Researcher: The target is nicotinamide-nucleotide amidase from bacteria, and the site poses a mixed problem. A strand offers its backbone for pairing, a neighbouring helix shows greasy side chains, and charges of both signs lie around them. A binder has to satisfy all three at once. The sequences are these.

Target: MEPISHDTPDELARALGEQLLARRWMMGTAESCTGGRIAAAMTSLSGSSAYFAGGIVSYSNEVKRRVLGVLAESLVQYGAVSRDVVEQMAQGAIEALGVDCAVATSGIAGPTGGTPDKPVGTVWIAAALKDQTHSACFHFQGDRHQIMSQATCEALRLLLSLFANLCVEDA

Starting binder, the first template: MEHKYAKRKAFQLELNFEYRGVEYEISGNSVRTALSAEEAEKNFRQVVIDYMMIKFGEPYEPLKELINSYPVKIEEVEKLRLVR

A model of the two together, with the target as the first chain:
């Protein structure tokens, strides 16, 4: 008997889809550095329209502002790769897509674009539902695609972790 | 286009810890003004424990002991919330 792994994007997406279906919830995404990979993972499963509403690839700051409602002040003060911005992206996706929960990513996949304070591999990830937002800062290793793949998995994992503690009344 | 926002009271929480040689920085908040700091911290620690269980497949009790051994930084803040 082989154990089931949740290490791949597809396996994490399947686990998340099961949680969403059980609660009759819809989710969405706000992606920057992952480029749409989270949405692709969620939609790779047949029937995903029952729990996945859509995604916004907010690659420019202007899209973050206009579509997701990210504050210009936050972008100036903290930069796009920051706790405040990624949390606003997740909350903005909930509002823009009319969903129950969302996940957002903003980071530096490289090989260029790093700074001393935010080196290549720095990725902020947020997961939000209702009035709760949780976020984490990761420092991934590897090339651009490896960083993007790891960020995709961690985004799905972070959102999935919020369901483990939900009671039926909170859902 | 700028969305409409209202200021709301929240608890901003941050936990920094190390596990298996990797440093983690996890944050959380709630924009419900009725939550006590104690309730916010308890809920936040549980989210972190659940994240670790999902990621590593470890049992609950050792992870609970680990996460509870680190201080959570708690701050009451004003957070902007989109208003419909």
């Amino acid at each position: 008997m082989e154990p089931i792994s949740h290490d791949t994007p597809d396996e994490l997406a399947r686990a998340l889809g099961e949680q969403l279906l059980a609660r009759r919830w819809m989710m969405g995404t706000a992606e920057s550095c992952t480029g749409g990979r989270i949405a692709a993972a969620m939609t790779s499963l047949s029937g995903s329209s029952a729990y996945f509403a859509g995604g916004i690839v907010s690659y420019s700051n202007e899209v973050k502002r206009r579509v997701l409602g990210v504050l210009a002040e936050s972008l100036v003060q903290y930069g796009a790769v920051s706790r405040d911005v990624v949390e606003q992206m997740a909350q903005g996706a909930i509002e823009a897509l009319g969903v129950d929960c969302a996940v957002a990513t903003s980071g530096i996949a490289g090989p260029t674009g790093g700074t001393p304070d935010k080196p290549v591999g720095t990725v902020w990830i947020a997961a939000a539902l209702k009035d709760q937002t949780h976020s984490a800062c990761f420092h991934f290793q590897g090339d651009r695609h490896q960083i993007m793949s790891q960020a995709t998995c961690e985004a799905l994992r972070l959102l999935l972790s919020l369901f483990a503690n939900l009671c039926v009344e909170d859902a | 286009m700028e969305h409409k926002y209202a200021k709301r009271k929240a608890f901003q929480l941050e936990l920094n810890f190390e596990y298996r040689g990797v440093e983690y920085e996890i944050s959380g908040n709630s924009v419900r003004t009725a939550l006590s700091a104690e309730e916010a911290e308890k809920n936040f620690r549980q989210v972190v424990i659940d994240y670790m269980m999902i990621k590593f497949g470890e049992p609950y009790e050792p992870l609970k002991e680990l996460i509870n051994s680190y201080p959570v930084k708690i701050e009451e803040v004003e957070k902007l919330r989109l208003v419909r």

Modeller: On the binder, strand 2 pairs with target residues D131 to C137, while helix 1 lies against H134 and the target helix carrying E154, R157, L158 and L162. Everything said here about structure or binding comes from computation; none of it has been measured.

Researcher: The first step is a single substitution on helix 1, F to N at position 44. Does it favour binding or disfavour it?

Modeller: It is predicted to disfavour it, by a large margin, so the template stays as it is. In the template, the binder's F44 packs against the target's H134. With N44 the model finds no placement it can trust, so there are no new contacts to read. A likely reason is that asparagine is smaller and polar, and cannot replace an aromatic ring beside H134.

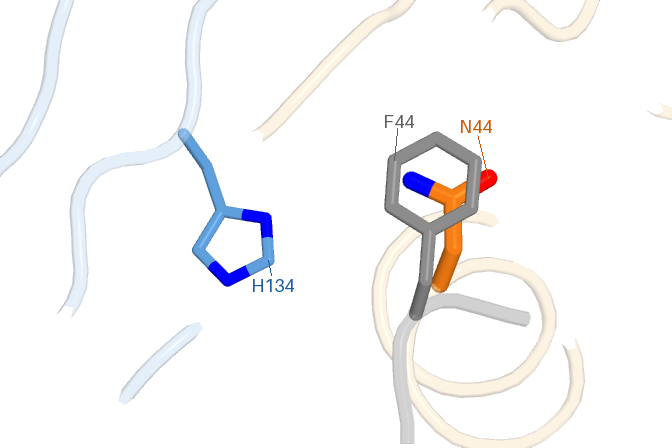
F to N at position 44, with the old side chain in gray, the new one in orange and target residue H134 in blue. Throughout, dashed lines are the polar contacts of just the one model drawn; the discussion ignores those that don't recur across predictions.

Researcher: Now two neighbours on strand 2: E to M at position 25 and I to V at position 26. Is this variant expected to keep, gain or lose binding?

Modeller: It is likely to lose binding, though not drastically, and the template is kept. The contacts don't explain why. M25 still packs on the target's W124 and C137 and keeps the backbone hydrogen bond to C137, as E25 does. V26, like I26, only grazes S135 and A136. The pair doesn't show which substitution costs more.

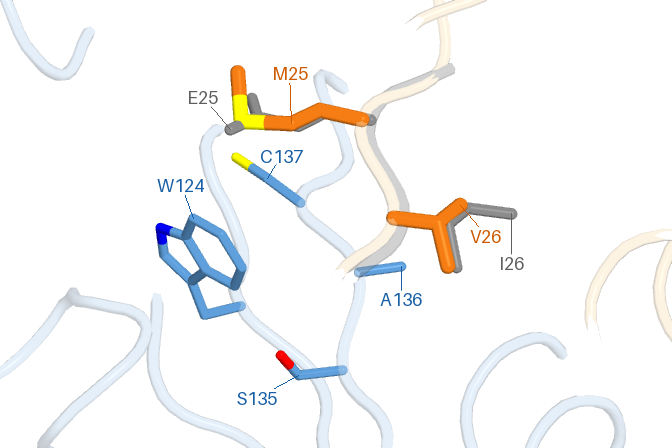
E to M at position 25 and I to V at position 26, near target residues W124, S135, A136 and C137.

Researcher: Should R to Y at position 32, together with R to Y at position 84, go into the affinity-maturation round? Both sit in loops.

Modeller: No; the pair is predicted to undermine binding severely, and the template stands. R32 forms a salt bridge with the target's D131, and R84 forms one with E95. The variant gives no dependable pose. Tyrosine carries no positive charge, so losing both bridges probably hurts, but the shares can't be separated.

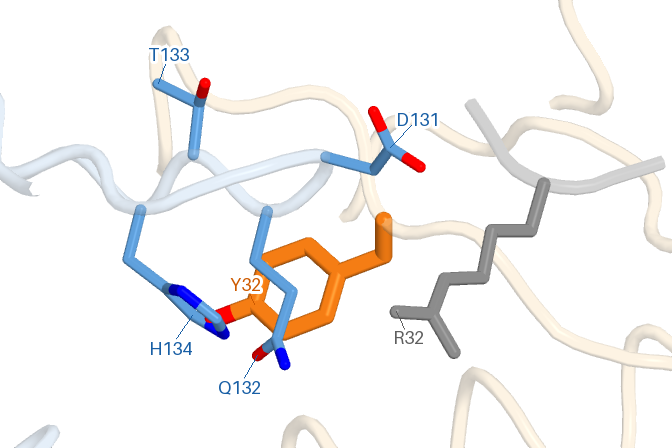
R to Y at position 32, laid onto the earlier design's pose, near target residues D131, Q132, T133 and H134.

Researcher: Back on helix 1, consider Y to D at position 51. Does it favour binding or disfavour it?

Modeller: Strongly disfavours it, by prediction, so the template is unchanged. Y51 packs on the target's F138, R157 and L158 and hydrogen-bonds to E154. D51 yields no reliable pose. Aspartate has no ring to offer F138 and L158, and its negative charge probably sits badly near E154.

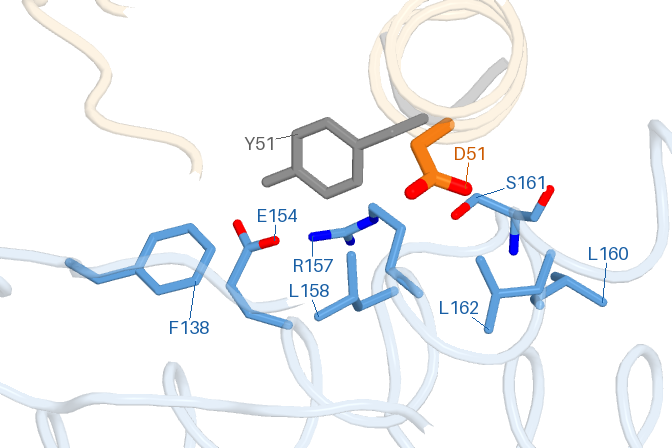
Y to D at position 51, laid onto the earlier design's pose, near target residues that include F138, E154, R157 and L158.

Researcher: The next step changes two helix 1 positions: Q to Y at position 46 and K to W at position 55. Is binding expected to be kept, gained or lost?

Modeller: Lost, and heavily, according to the predictions; the template remains. Q46 packs on the target's N165. K55 packs on E154 and R157 and bridges to E154, although its charge also lies close to the like charge of R157. The new pair gives no settled pose. Tryptophan can't form that salt bridge, which may be part of the loss, but Y46 isn't cleared either.

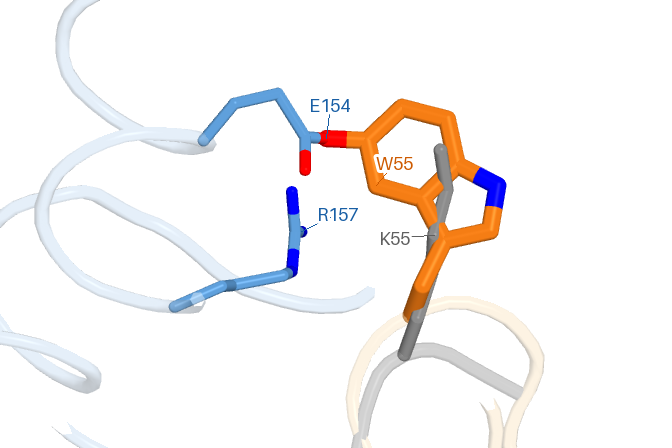
K to W at position 55, near target residues E154 and R157.

Researcher: Should the same two positions go forward with Q to L at position 46 and K to D at position 55?

Modeller: No; this version, too, is predicted to be far weaker, and the template holds. Again the model can't place the variant with confidence. D55 reverses the charge facing the target's E154, so repulsion is a plausible cause. D55 might have suited R157, but any such benefit doesn't rescue the pair. L46 replaces a polar side chain near N165, and its own effect stays unknown.

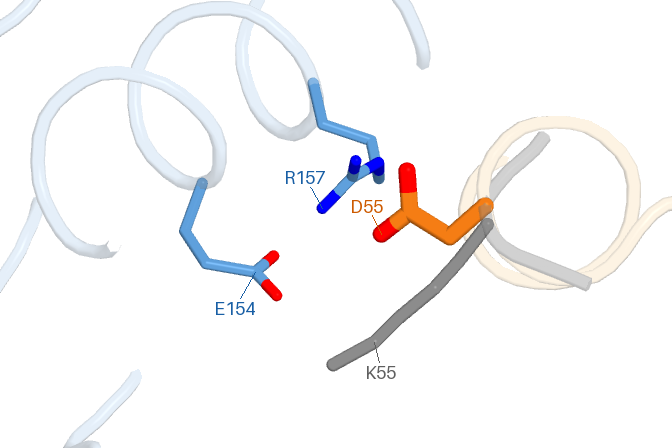
K to D at position 55, laid onto the earlier design's pose, near target residues E154 and R157.

Researcher: Take R to M at position 32 with K to H at position 55. Does this pair favour binding or disfavour it?

Modeller: It disfavours it, and the predicted drop is large. The template is retained. Methionine can't keep the salt bridge from R32 to the target's D131, and histidine is a shorter, less reliably charged partner for E154 than K55. Weaker charge pairing is the likely theme, but no trustworthy pose is available to test it, and the two effects are merged.

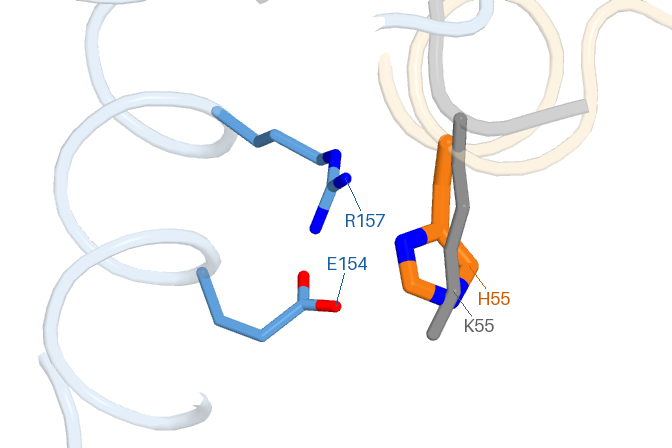
K to H at position 55, near target residues E154 and R157.

Researcher: Strand 2 again: G to F at position 28 and S to V at position 30. Is the variant expected to keep, gain or lose binding?

Modeller: It is likely to gain binding, and by a large margin, so both substitutions enter the template. G28 and S30 hardly meet the target. F28 packs on the target's A136 and L158, and V30 packs on H134, so added greasy surface probably helps. The pose also moves: N29 now pairs through its backbone with S135 instead of T133, and V31 with T133 instead of D131, while E25 loses its contacts with W124 and C137. Credit belongs to the pair.

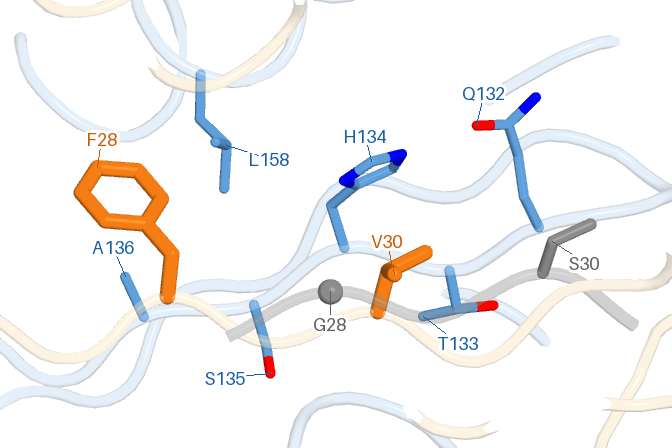
G to F at position 28 and S to V at position 30, with the old binder laid onto the new pose, near target residues that include H134, A136 and L158.

Researcher: On this new template, should I to Q at position 26 and R to I at position 32 go into the affinity-maturation round?

Modeller: No; together they are predicted to weaken binding greatly, and the template stays put. I26 now packs on the target's A136 and F138, while R32 bridges to D131 and packs on Q132. The variant has no confident placement. The swap puts a polar group against a greasy patch and removes a charge beside D131; either could be to blame.

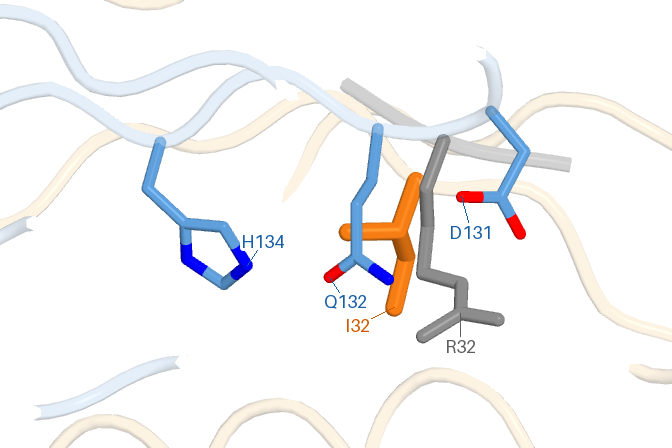
R to I at position 32, laid onto the earlier design's pose, near target residues D131, Q132 and H134.

Researcher: A single substitution on strand 1 follows, Q to L at position 12. Does it favour binding or disfavour it?

Modeller: Strongly disfavours it, in the model's estimate, so Q12 stays in the template. Q12 hydrogen-bonds to the target's R83; L12 scarcely reaches it. Leucine can't form that bond, which is the simplest explanation. The pose shifts as well, and T33 loses its backbone hydrogen bond to D131.

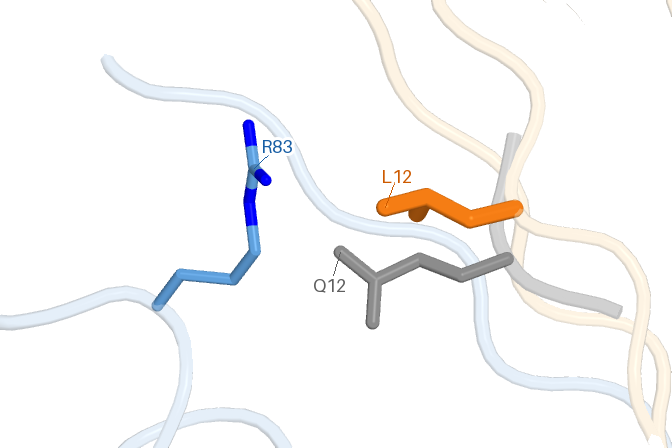
Q to L at position 12, near target residue R83.

Researcher: Next come N to L at position 29 and R to L at position 32. Is binding expected to be kept, gained or lost?

Modeller: Lost, with a large predicted penalty; the template is unaltered. N29 packs on the target's R83 and pairs through its backbone with S135, and R32 holds its bridge to D131. No firm pose emerges for the double variant. Two polar side chains become greasy beside charged residues, which probably suits neither place, though the pair can't be split.

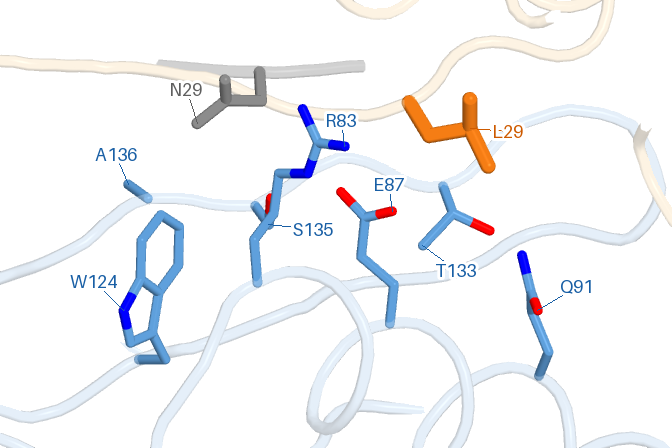
N to L at position 29, laid onto the earlier design's pose, near target residues that include R83, E87, T133 and S135.

Researcher: Should R to E at position 8, on strand 1, and Y to F at position 51, on helix 1, go forward together?

Modeller: Yes; the pair is predicted to improve binding, and both join the template. Position 8 has no steady target contact before or after. F51 gives up the hydrogen bond to the target's E154 but packs on L158 as well as F138 and R157, so a greasier ring may suit this pocket. The pose shifts too: H3 and Y5 gain hydrogen bonds to the backbone of R66 and G69, while N29 loses its contacts with R83 and S135. The gain can't be assigned to either substitution.

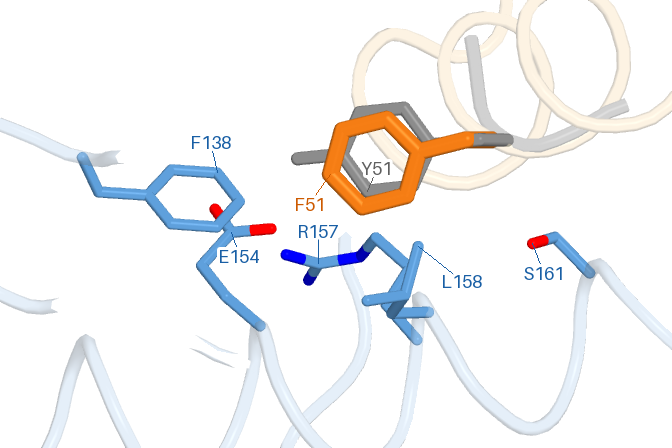
Y to F at position 51, near target residues F138, E154, R157, L158 and S161.

Researcher: Does A to V at position 34, in a loop, favour binding or disfavour it?

Modeller: It favours it, by prediction, and V34 is carried forward. Both A34 and V34 pack on the target's D131, so the larger side chain may simply cover more surface there. Q12 also regains packing against R83. With only one substitution made, the predicted gain belongs to V34.

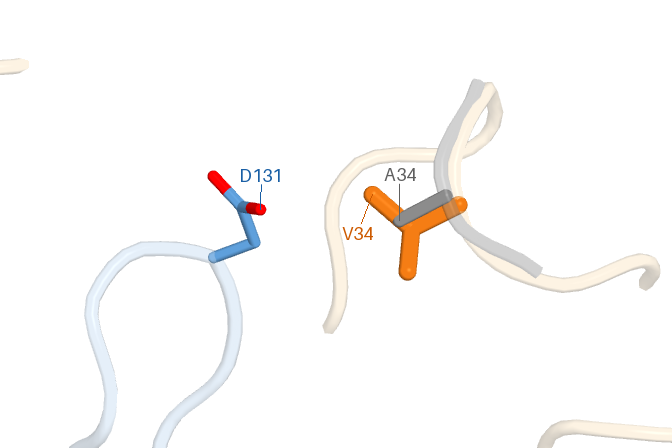
A to V at position 34, near target residue D131.

Researcher: Consider I to L at position 26 and V to A at position 47. Is this variant expected to keep, gain or lose binding?

Modeller: It is likely to keep it, with about the same predicted strength, so the template isn't changed. L26 packs on the target's A136 just as I26 does. V47 packs on H134, S161 and L162, whereas the smaller A47 only skims them, and F44 loses its packing on H134. Why this costs so little isn't clear from the contacts.

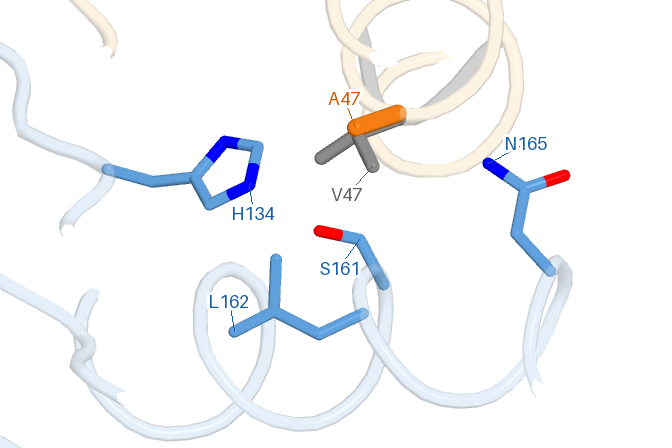
V to A at position 47, near target residues H134, S161, L162 and N165.

Researcher: Should S to A at position 27 and V to N at position 30, both on strand 2, go into the affinity-maturation round?

Modeller: No; the pair is predicted to damage binding badly, and the template is kept. S27 hydrogen-bonds to the target's R83; A27 only packs on it, though the backbone bond to S135 survives. V30 packs on Q132, while N30 makes just a glancing contact with D131. A lost polar contact and lost greasy packing may both contribute.

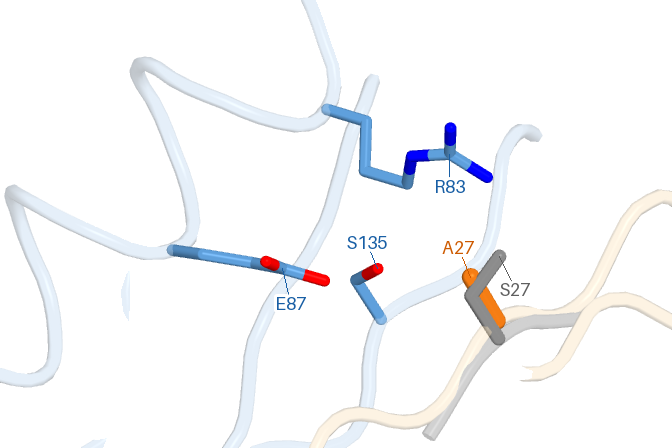
S to A at position 27, near target residues R83, E87 and S135.

Researcher: Which design stands as the overall best?

Modeller: The template with F28, V30, E8, F51 and V34, predicted to bind far better than the starting binder.

Final binder: MEHKYAKEKAFQLELNFEYRGVEYEISFNVVRTVLSAEEAEKNFRQVVIDFMMIKFGEPYEPLKELINSYPVKIEEVEKLRLVR

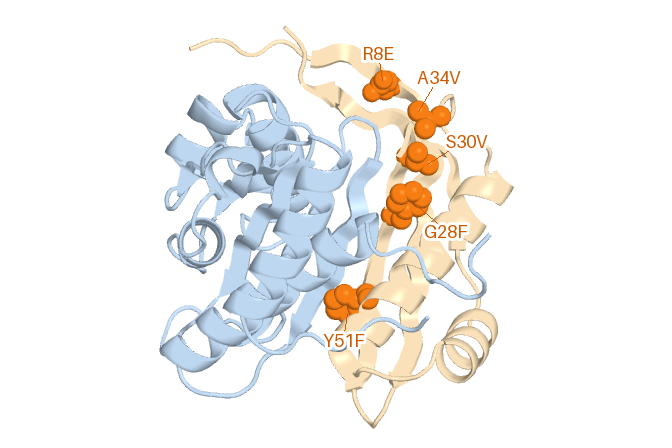
The whole final complex, with the target in pale blue, the binder in pale orange and the side chains that differ from the start as orange spheres.

Researcher: So what does this target want from a binder?

Modeller: The predictions favour a strand that pairs by backbone with the target's D131 to C137; in the final model E25, S27, N29 and V31 do this. Between them, greasy side chains suit positions 26, 28 and 30. F28 and V30 prove themselves only as a pair, and leucine at 26 is tolerated alongside A47.

On helix 1, position 44 wants an aromatic ring against H134, not asparagine. Position 51 also wants a ring, against F138 and R157: aspartate is strongly disfavoured, and phenylalanine looks good, though it arrives with E8. Valine at 34 is a clear predicted gain beside D131.

Near R83, keep polar side chains: Q12 rather than leucine and, less certainly, S27. Keep K55 opposite E154, since W, D and H all appear in losing pairs. R32 deserves similar caution: Y, M, I and L all fail there in company, yet its bridge to D131 is absent from the final model, so its role is unsettled. Above all, avoid trading charged or polar contacts for grease, or greasy contacts for polar groups, without checking what the target places opposite.